The target was a DUF4911 domain-containing protein from Desulfonatronovibrionaceae.

Target sequence: MSFTPLFSRRVYVELERKDIALFKFLLESMDNLAYMSVVDKYRAVVQLVYAPGSEDDLDNFLAAAGREINLKVVYRGALKNEKNF

Starting binder sequence: SPAAVRFLAAMIRRMIRRKGPRYRRVFRRHGGDARDFDALARSLLANSDAILSGDDREPLRRFRAILLLWLGMPDYEPWADDFVDRWRAIVARN

Predicted complex (target, then binder):
């Protein structure tokens, strides 16, 4: 969808399709925590792009959201070449 | 709670102010009348607190549907009558 910063990280979260909009609204309440896009509409897998410094806040958000809706982290992307800068 | 309603209303207004043109474009691309979007946006900007507190959930249903279009999910999430109540409760707990 858009260009990702060089030092961004990605996490992929599987949801139930019925919870996509609720999850988006919950994420929006967290002032610029992550950029969300849908990457698999049949399984309802979303990509969250976030800055490395926000990882603890994102993990806290996912834990809190996971108490409210059925969600599962299915993949965490590593930062590419972060240490080579 | 009234604080949760105020928080959510401010958030909806922020979403419309920041991304409204993108939502409008997607709505039009899927056959929507731009005047209908503009009326919805005006209603949400002016009345979000009352809409979130009240019984008439149609503006939120329509906004949610447009958000799903923007996410590429136009037909995959059915409306649930308790959506707003779940959202408010989650915000109030956190």
């Amino acid at each position: 969808m858009s260009f990702t910063p060089l030092f961004s990280r990605r996490v992929y979260v599987e949801l139930e399709r019925k919870d996509i909009a609720l999850f988006k609204f919950l994420l929006e309440s967290m002032d610029n925590l992550a950029y969300m896009s849908v990457v698999d509409k049949y399984r309802a897998v979303v990509q969250l792009v976030y800055a490395p410094g926000s990882e603890d806040d994102l993990d806290n958000f996912l834990a809190a959201a996971g108490r409210e809706i059925n969600l599962k982290v299915v993949y965490r992307g590593a930062l590419k070449n972060e240490k080579n800068f | 709670s009234p604080a949760a309603v105020r928080f959510l209303a401010a958030m909806i207004r922020r979403m419309i102010r920041r991304k409204g043109p993108r939502y409008r474009r997607v709505f039009r691309r899927h056959g929507g009348d731009a005047r209908d979007f503009d009326a919805l946006a005006r209603s949400l900007l002016a009345n979000s607190d009352a809409i979130l507190s009240g019984d008439d959930r149609e503006p939120l249903r329509r906004f949610r549907a447009i958000l799903l279009l923007w996410l590429g999910m136009p037909d995959y999430e059915p409306w649930a009558d308790d959506f707003v109540d779940r959202w408010r409760a989650i915000v109030a707990r956190n």

However plausible they look, all structures and binding effects described here were computed, not measured.

The first mutant, with the starting binder as its template, carried L71F. This leucine in helix 3 had rested against the target's K24, M36 and V38. With L71F, the modelled complex seemed more loosely bound. The mutant could not be placed reliably on the target, so its contacts were unknown, but a rigid ring may have fitted poorly in the space leucine had filled.

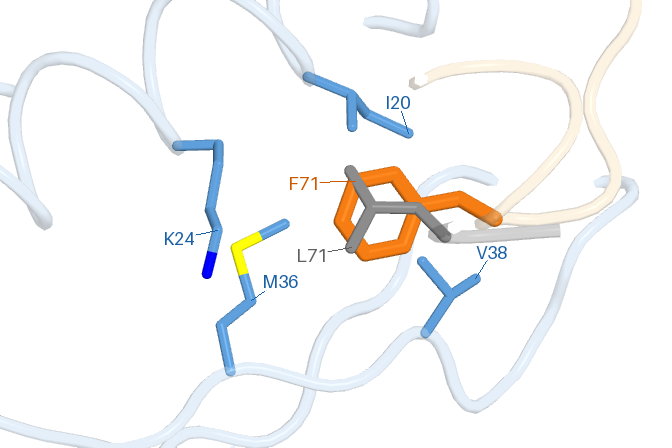
L71F is shown with the old side chain in gray, the new one in orange, and target residues I20, K24, M36 and V38 in blue. Each close-up shows one of several predicted models, with close polar atoms joined by dashes; the text follows the consensus of the predictions, so the two can differ.

E77P replaced a helix 4 glutamate that lay against the target's R17 and K18. Predicted binding moved downward relative to the template. No trustworthy arrangement of the complex emerged. Proline lacks a backbone amide hydrogen and restricts the chain, so it may have distorted this part of the helix.

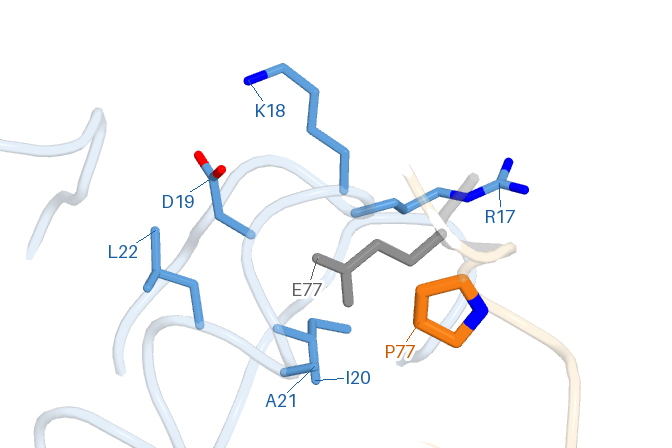
E77P is shown beside target residues R17 through L22.

M73Y changed a loop methionine that touched the target's I20, V38 and K41. In a word, the prediction was worse. The tyrosine's position remained uncertain, though a flexible methionine plausibly followed this surface better than a flat ring could.

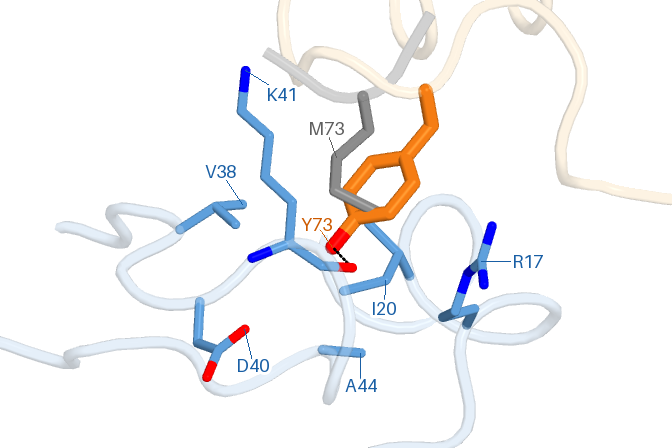
M73Y is shown with nearby target residues, including I20, V38 and K41.

R93H altered the helix 4 arginine that formed a salt bridge with the target's E68. This mutant was dropped, as it was predicted to bind far worse. Its binding geometry was unresolved, but histidine, being shorter and mostly uncharged, probably could not maintain the charge pair.

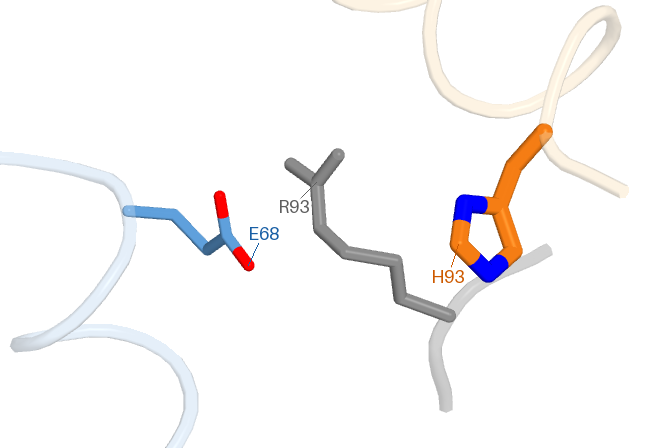
R93H is overlaid on the template's pose, next to target E68.

F7E exchanged a helix 1 phenylalanine that leaned on the target's S29. The computed complex seemed much more loosely bound. There was no dependable structure to inspect. One contact seemed too little to account for such a loss, so the ring may also have supported the binder's own fold.

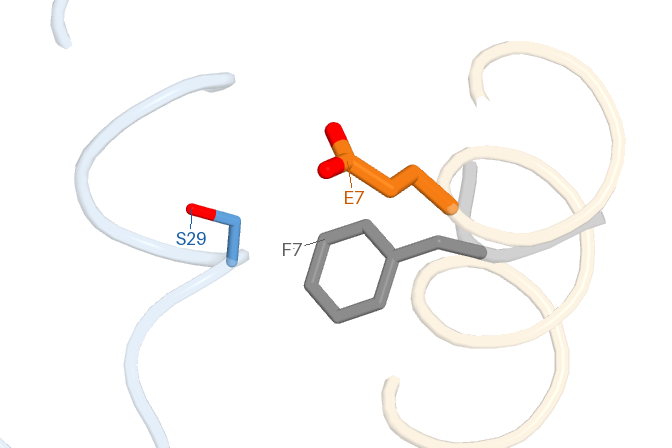
F7E is shown with target S29.

W70D replaced a helix 3 tryptophan that only grazed the target's K24 and Y35. Per the model, binding moved upward, and this mutant became the template. The aspartate made no lasting contact with the target, so contacts did not explain the gain. Trading a bulky, little-used ring for a negative charge near the target's K24 may have helped.

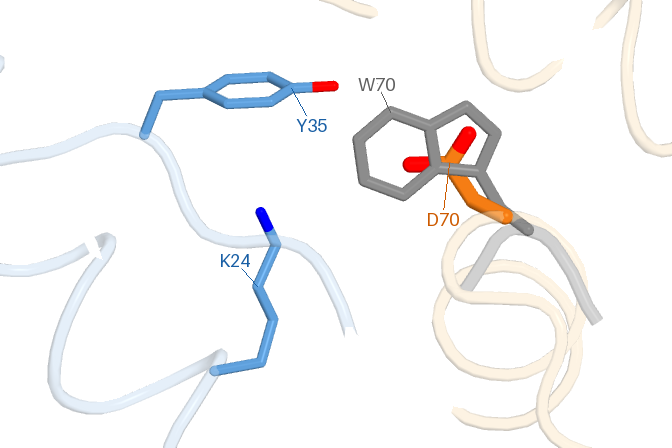
W70D is shown with target K24 and Y35.

L71D put an aspartate in place of the helix 3 leucine that met the target's K24, M36 and V38. The predicted result, in short, was far worse. The aspartate formed a salt bridge with K24 and still touched V38, but no longer reached M36. The charge pair apparently could not make up for the lost hydrophobic packing.

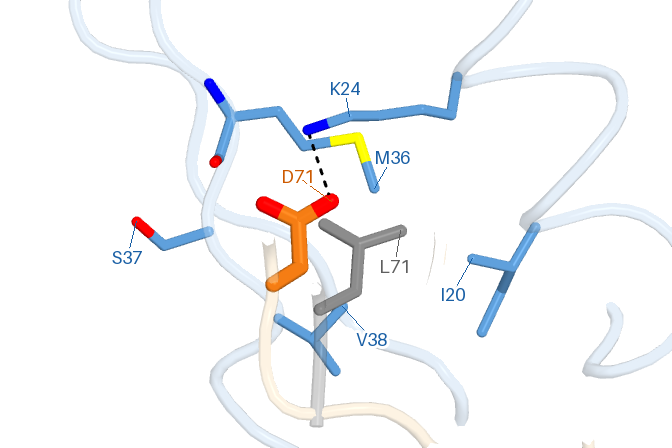
L71D is shown among target I20, K24, M36, S37 and V38.

I90H changed a helix 4 isoleucine that sat against the target's L26 and E68. Expected to bind worse, the mutant was set aside. Histidine kept both neighbors and added the target's A64. A polar ring may have suited this partly hydrophobic spot less well, even though it touched more of it.

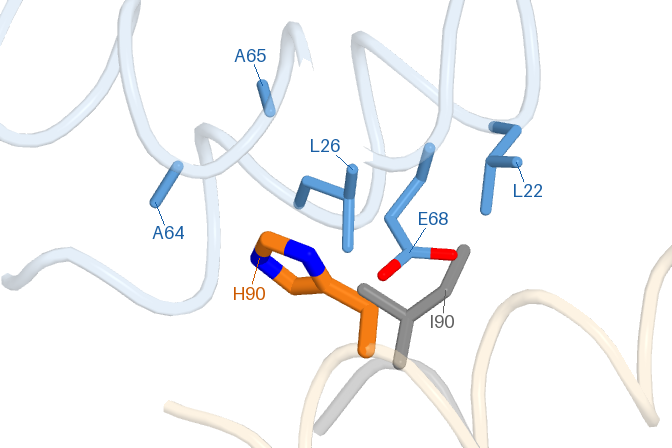
I90H is shown with target L22, L26, A64, A65 and E68.

R64G removed a helix 3 side chain that lay across the target's A21 and F25. With R64G, the modelled complex seemed much more tightly bound, and the mutation joined W70D in the template. Glycine had no stable target contact, but the interface shifted around it. Binder I12 reached target F25, binder R14 formed a salt bridge with target D31, and binder K19 hydrogen-bonded to the backbone of target E28, while binder M11, M73 and I90 each gave up a contact. Glycine usually destabilizes a helix, so the gain suggested that clearing a long, charged side chain from a hydrophobic patch outweighed that cost.

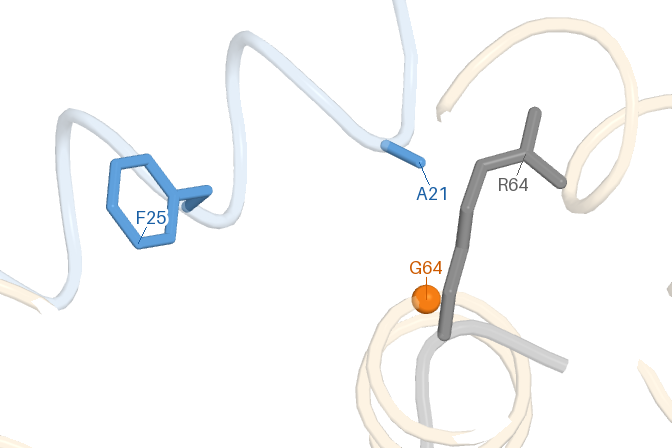
R64G is shown opposite target A21 and F25.

L71E placed a glutamate where the helix 3 leucine touched the target's K24, M36 and V38. Computed binding moved sharply downward from the template. Glutamate kept all those neighbors, adding a salt bridge to K24 and a hydrogen bond to the V38 backbone, but it also came close to the target's negatively charged E28. Repulsion may have contributed, although the similar result with aspartate pointed to a shared cost of burying an acid here.

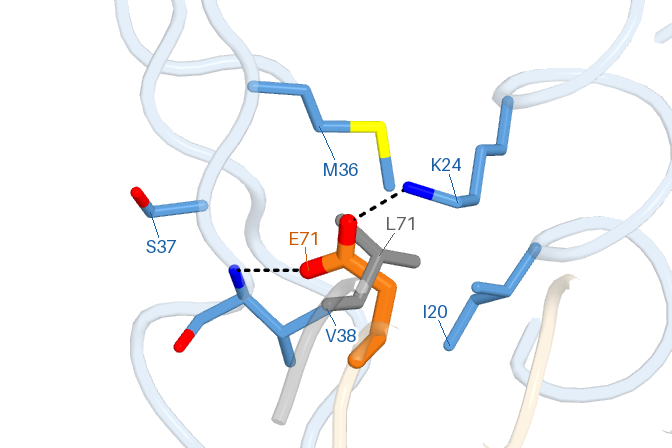
L71E is shown among target I20, K24, M36, S37 and V38.

F83M replaced the helix 4 phenylalanine nestled against the target's A21, L22 and F25. Put briefly, the prediction was much worse. The mutant found no well-defined position on the target. Methionine is also hydrophobic, but it probably lacked the broad, rigid face needed to cover this patch.

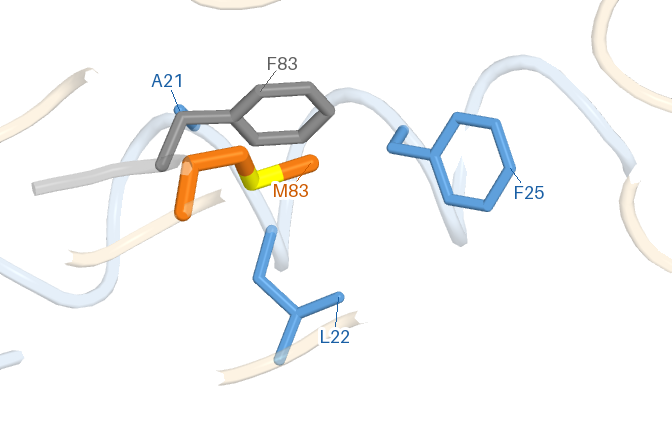
F83M is shown with target A21, L22 and F25.

M15R changed a helix 1 methionine in contact with the target's F25, E28 and S29. This mutant was discarded, with far weaker predicted binding. Arginine made a salt bridge with E28 and hydrogen bonds to S29 and the F25 backbone, while binder R14 and K19 lost their hydrogen bonds to the target's backbone. The new charge may have displaced its neighbors and been costly to bury beside the target's F25.

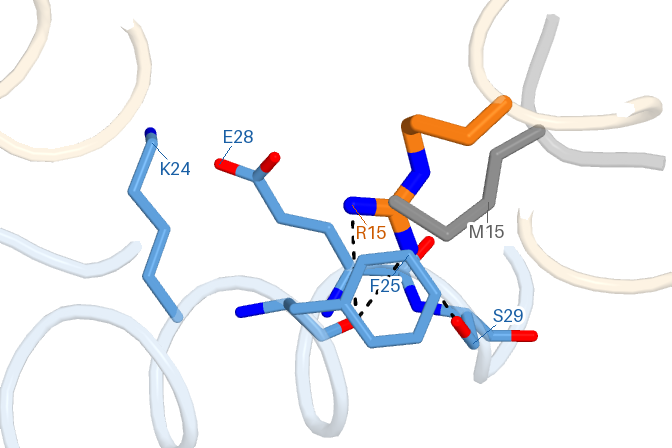
M15R is shown with target K24, F25, E28 and S29.

I90Y substituted the helix 4 isoleucine, which in this template touched the target's L22 and E68. The predicted complex seemed far more loosely bound. Tyrosine kept only E68, and losses elsewhere included the salt bridge from binder D75 to target K41. Together with I90H, this suggested that a compact aliphatic side chain fitted here better than a ring with polar atoms.

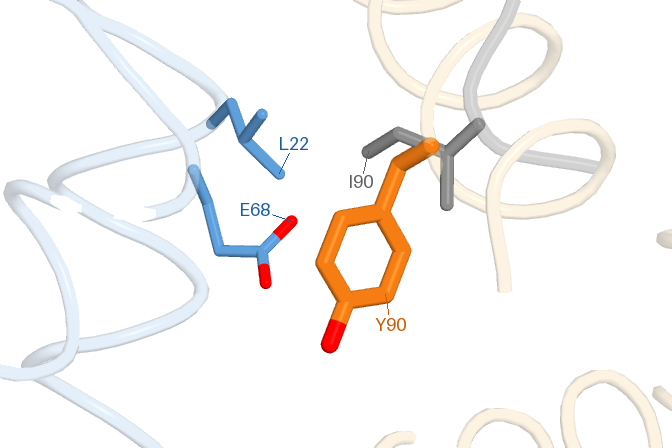
I90Y is shown with target L22 and E68.

D82Y replaced a helix 4 aspartate that lay against the target's K18. Per the model, binding moved steeply downward. Tyrosine still touched K18, and other contacts came and went, with binder D75 again losing its salt bridge to target K41. A likely reason was the removal of a negative charge facing the target's basic R17 and K18.

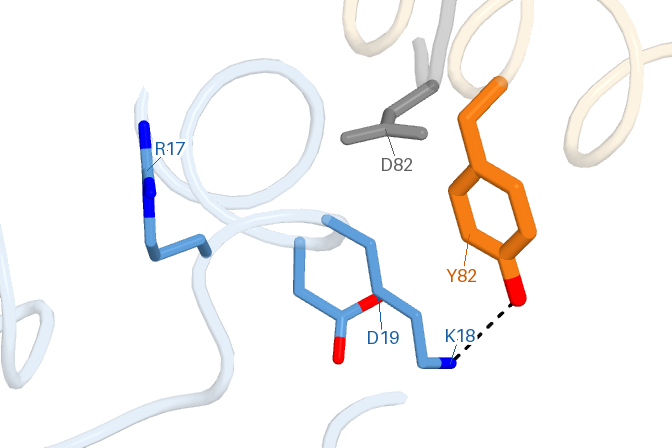
D82Y is shown beside target R17, K18 and D19.

R86K altered a helix 4 arginine that touched the target's K18, D19 and L22, forming a salt bridge with D19 and a hydrogen bond to the backbone of target E68. The computed verdict was simply far worse. Lysine preserved the salt bridge and the L22 contact, but lost the hydrogen bond and the packing against K18 and D19. Charge alone seemed insufficient, perhaps because arginine's broad guanidinium group can engage several partners at once.

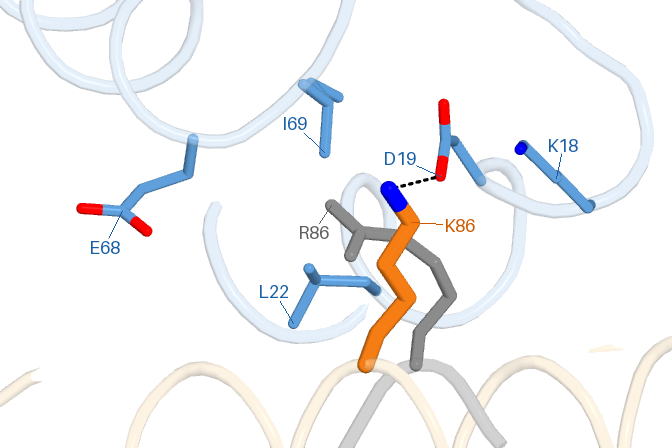
R86K is shown with target K18, D19, L22, E68 and I69.

R86M put methionine in place of the same arginine, which linked the target's D19 and E68. It was a mutant to drop, predicted to bind much worse. Its contacts could not be assigned with confidence, but methionine has neither a positive charge nor a side-chain hydrogen-bond donor, so both links were presumably lost.

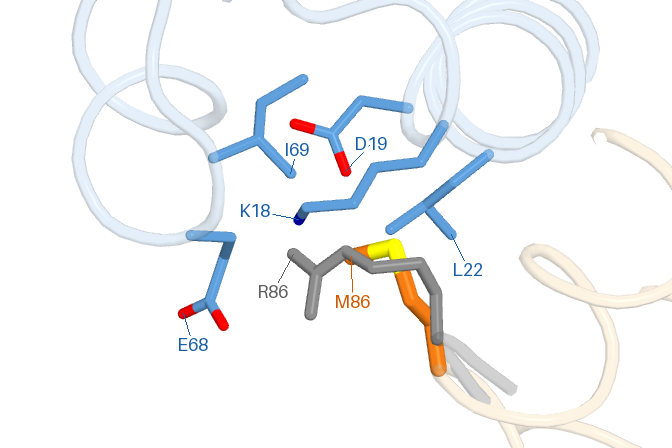
R86M is shown with target K18, D19, L22, E68 and I69.

W79L changed a helix 4 tryptophan that touched the target's I20, K41 and Y42 and hydrogen-bonded to the backbone of target R17. With W79L, the modelled complex seemed more tightly bound, and this mutant became the template. Leucine touched only R17, but in the binder's loop G72 gained a backbone hydrogen bond to target K41 and M73 regained target I20. Binder R18 also bonded to the backbone of target E28, as binder K19 let go of that residue. The smaller side chain may have let the loop settle closer to the target.

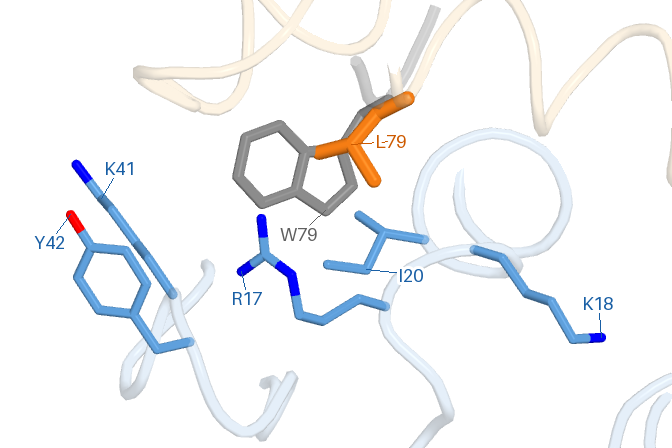
W79L is shown with target R17, K18, I20, K41 and Y42.

The best design overall was W70D/R64G/W79L, which had a confidently modelled interface and was predicted to bind far better than the start. In this complex, binder D70 formed a salt bridge with target K24, though it also lay near the like charge of target E28.

Final binder sequence: SPAAVRFLAAMIRRMIRRKGPRYRRVFRRHGGDARDFDALARSLLANSDAILSGDDREPLRRFGAILLLDLGMPDYEPLADDFVDRWRAIVARN

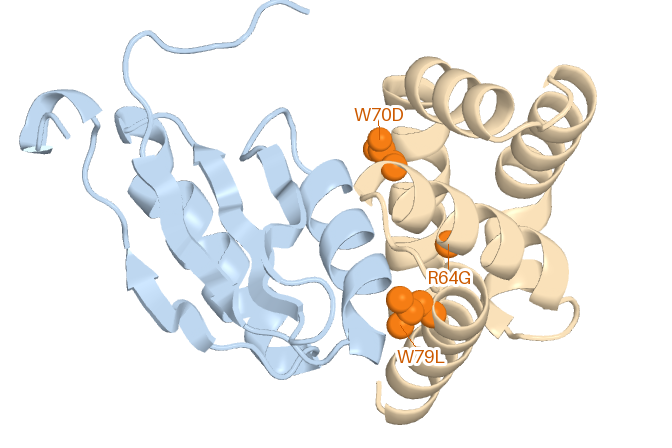
The whole final complex is shown with the target in pale blue, the binder in pale orange, and the side chains that differ from the start as orange spheres.

Taken together, the predictions favored a binder that covered the target's A21, L22 and F25 with hydrophobic side chains, supplied by M11, I12, M15, F63, L67, L68, F83 and W87. Among the residues tried, binder position 83 did best with an aromatic ring and position 15 with an uncharged methionine. The adjoining target surface of I20, M36 and V38 favored leucine at binder position 71 and flexible methionine at 73, while position 90 preferred compact isoleucine. Around these patches, the predictions favored complementary charges: binder R86 and R93 facing target D19 and E68, binder R14 and R18 facing target D31, and binder D70, D75 and D82 near target K24, R17 and K18. Position 86 called specifically for arginine.

The predictions also favored less bulk at binder positions 64, 70 and 79, even at the cost of direct contacts. They disfavored charges at 7, 15 and 71, rings at 71, 73 and 90, proline at 77, and loss of the charge at 82, 86 or 93. Where a charged residue replaced the well-packed binder L71 or M15, even a new salt bridge did not preserve predicted binding.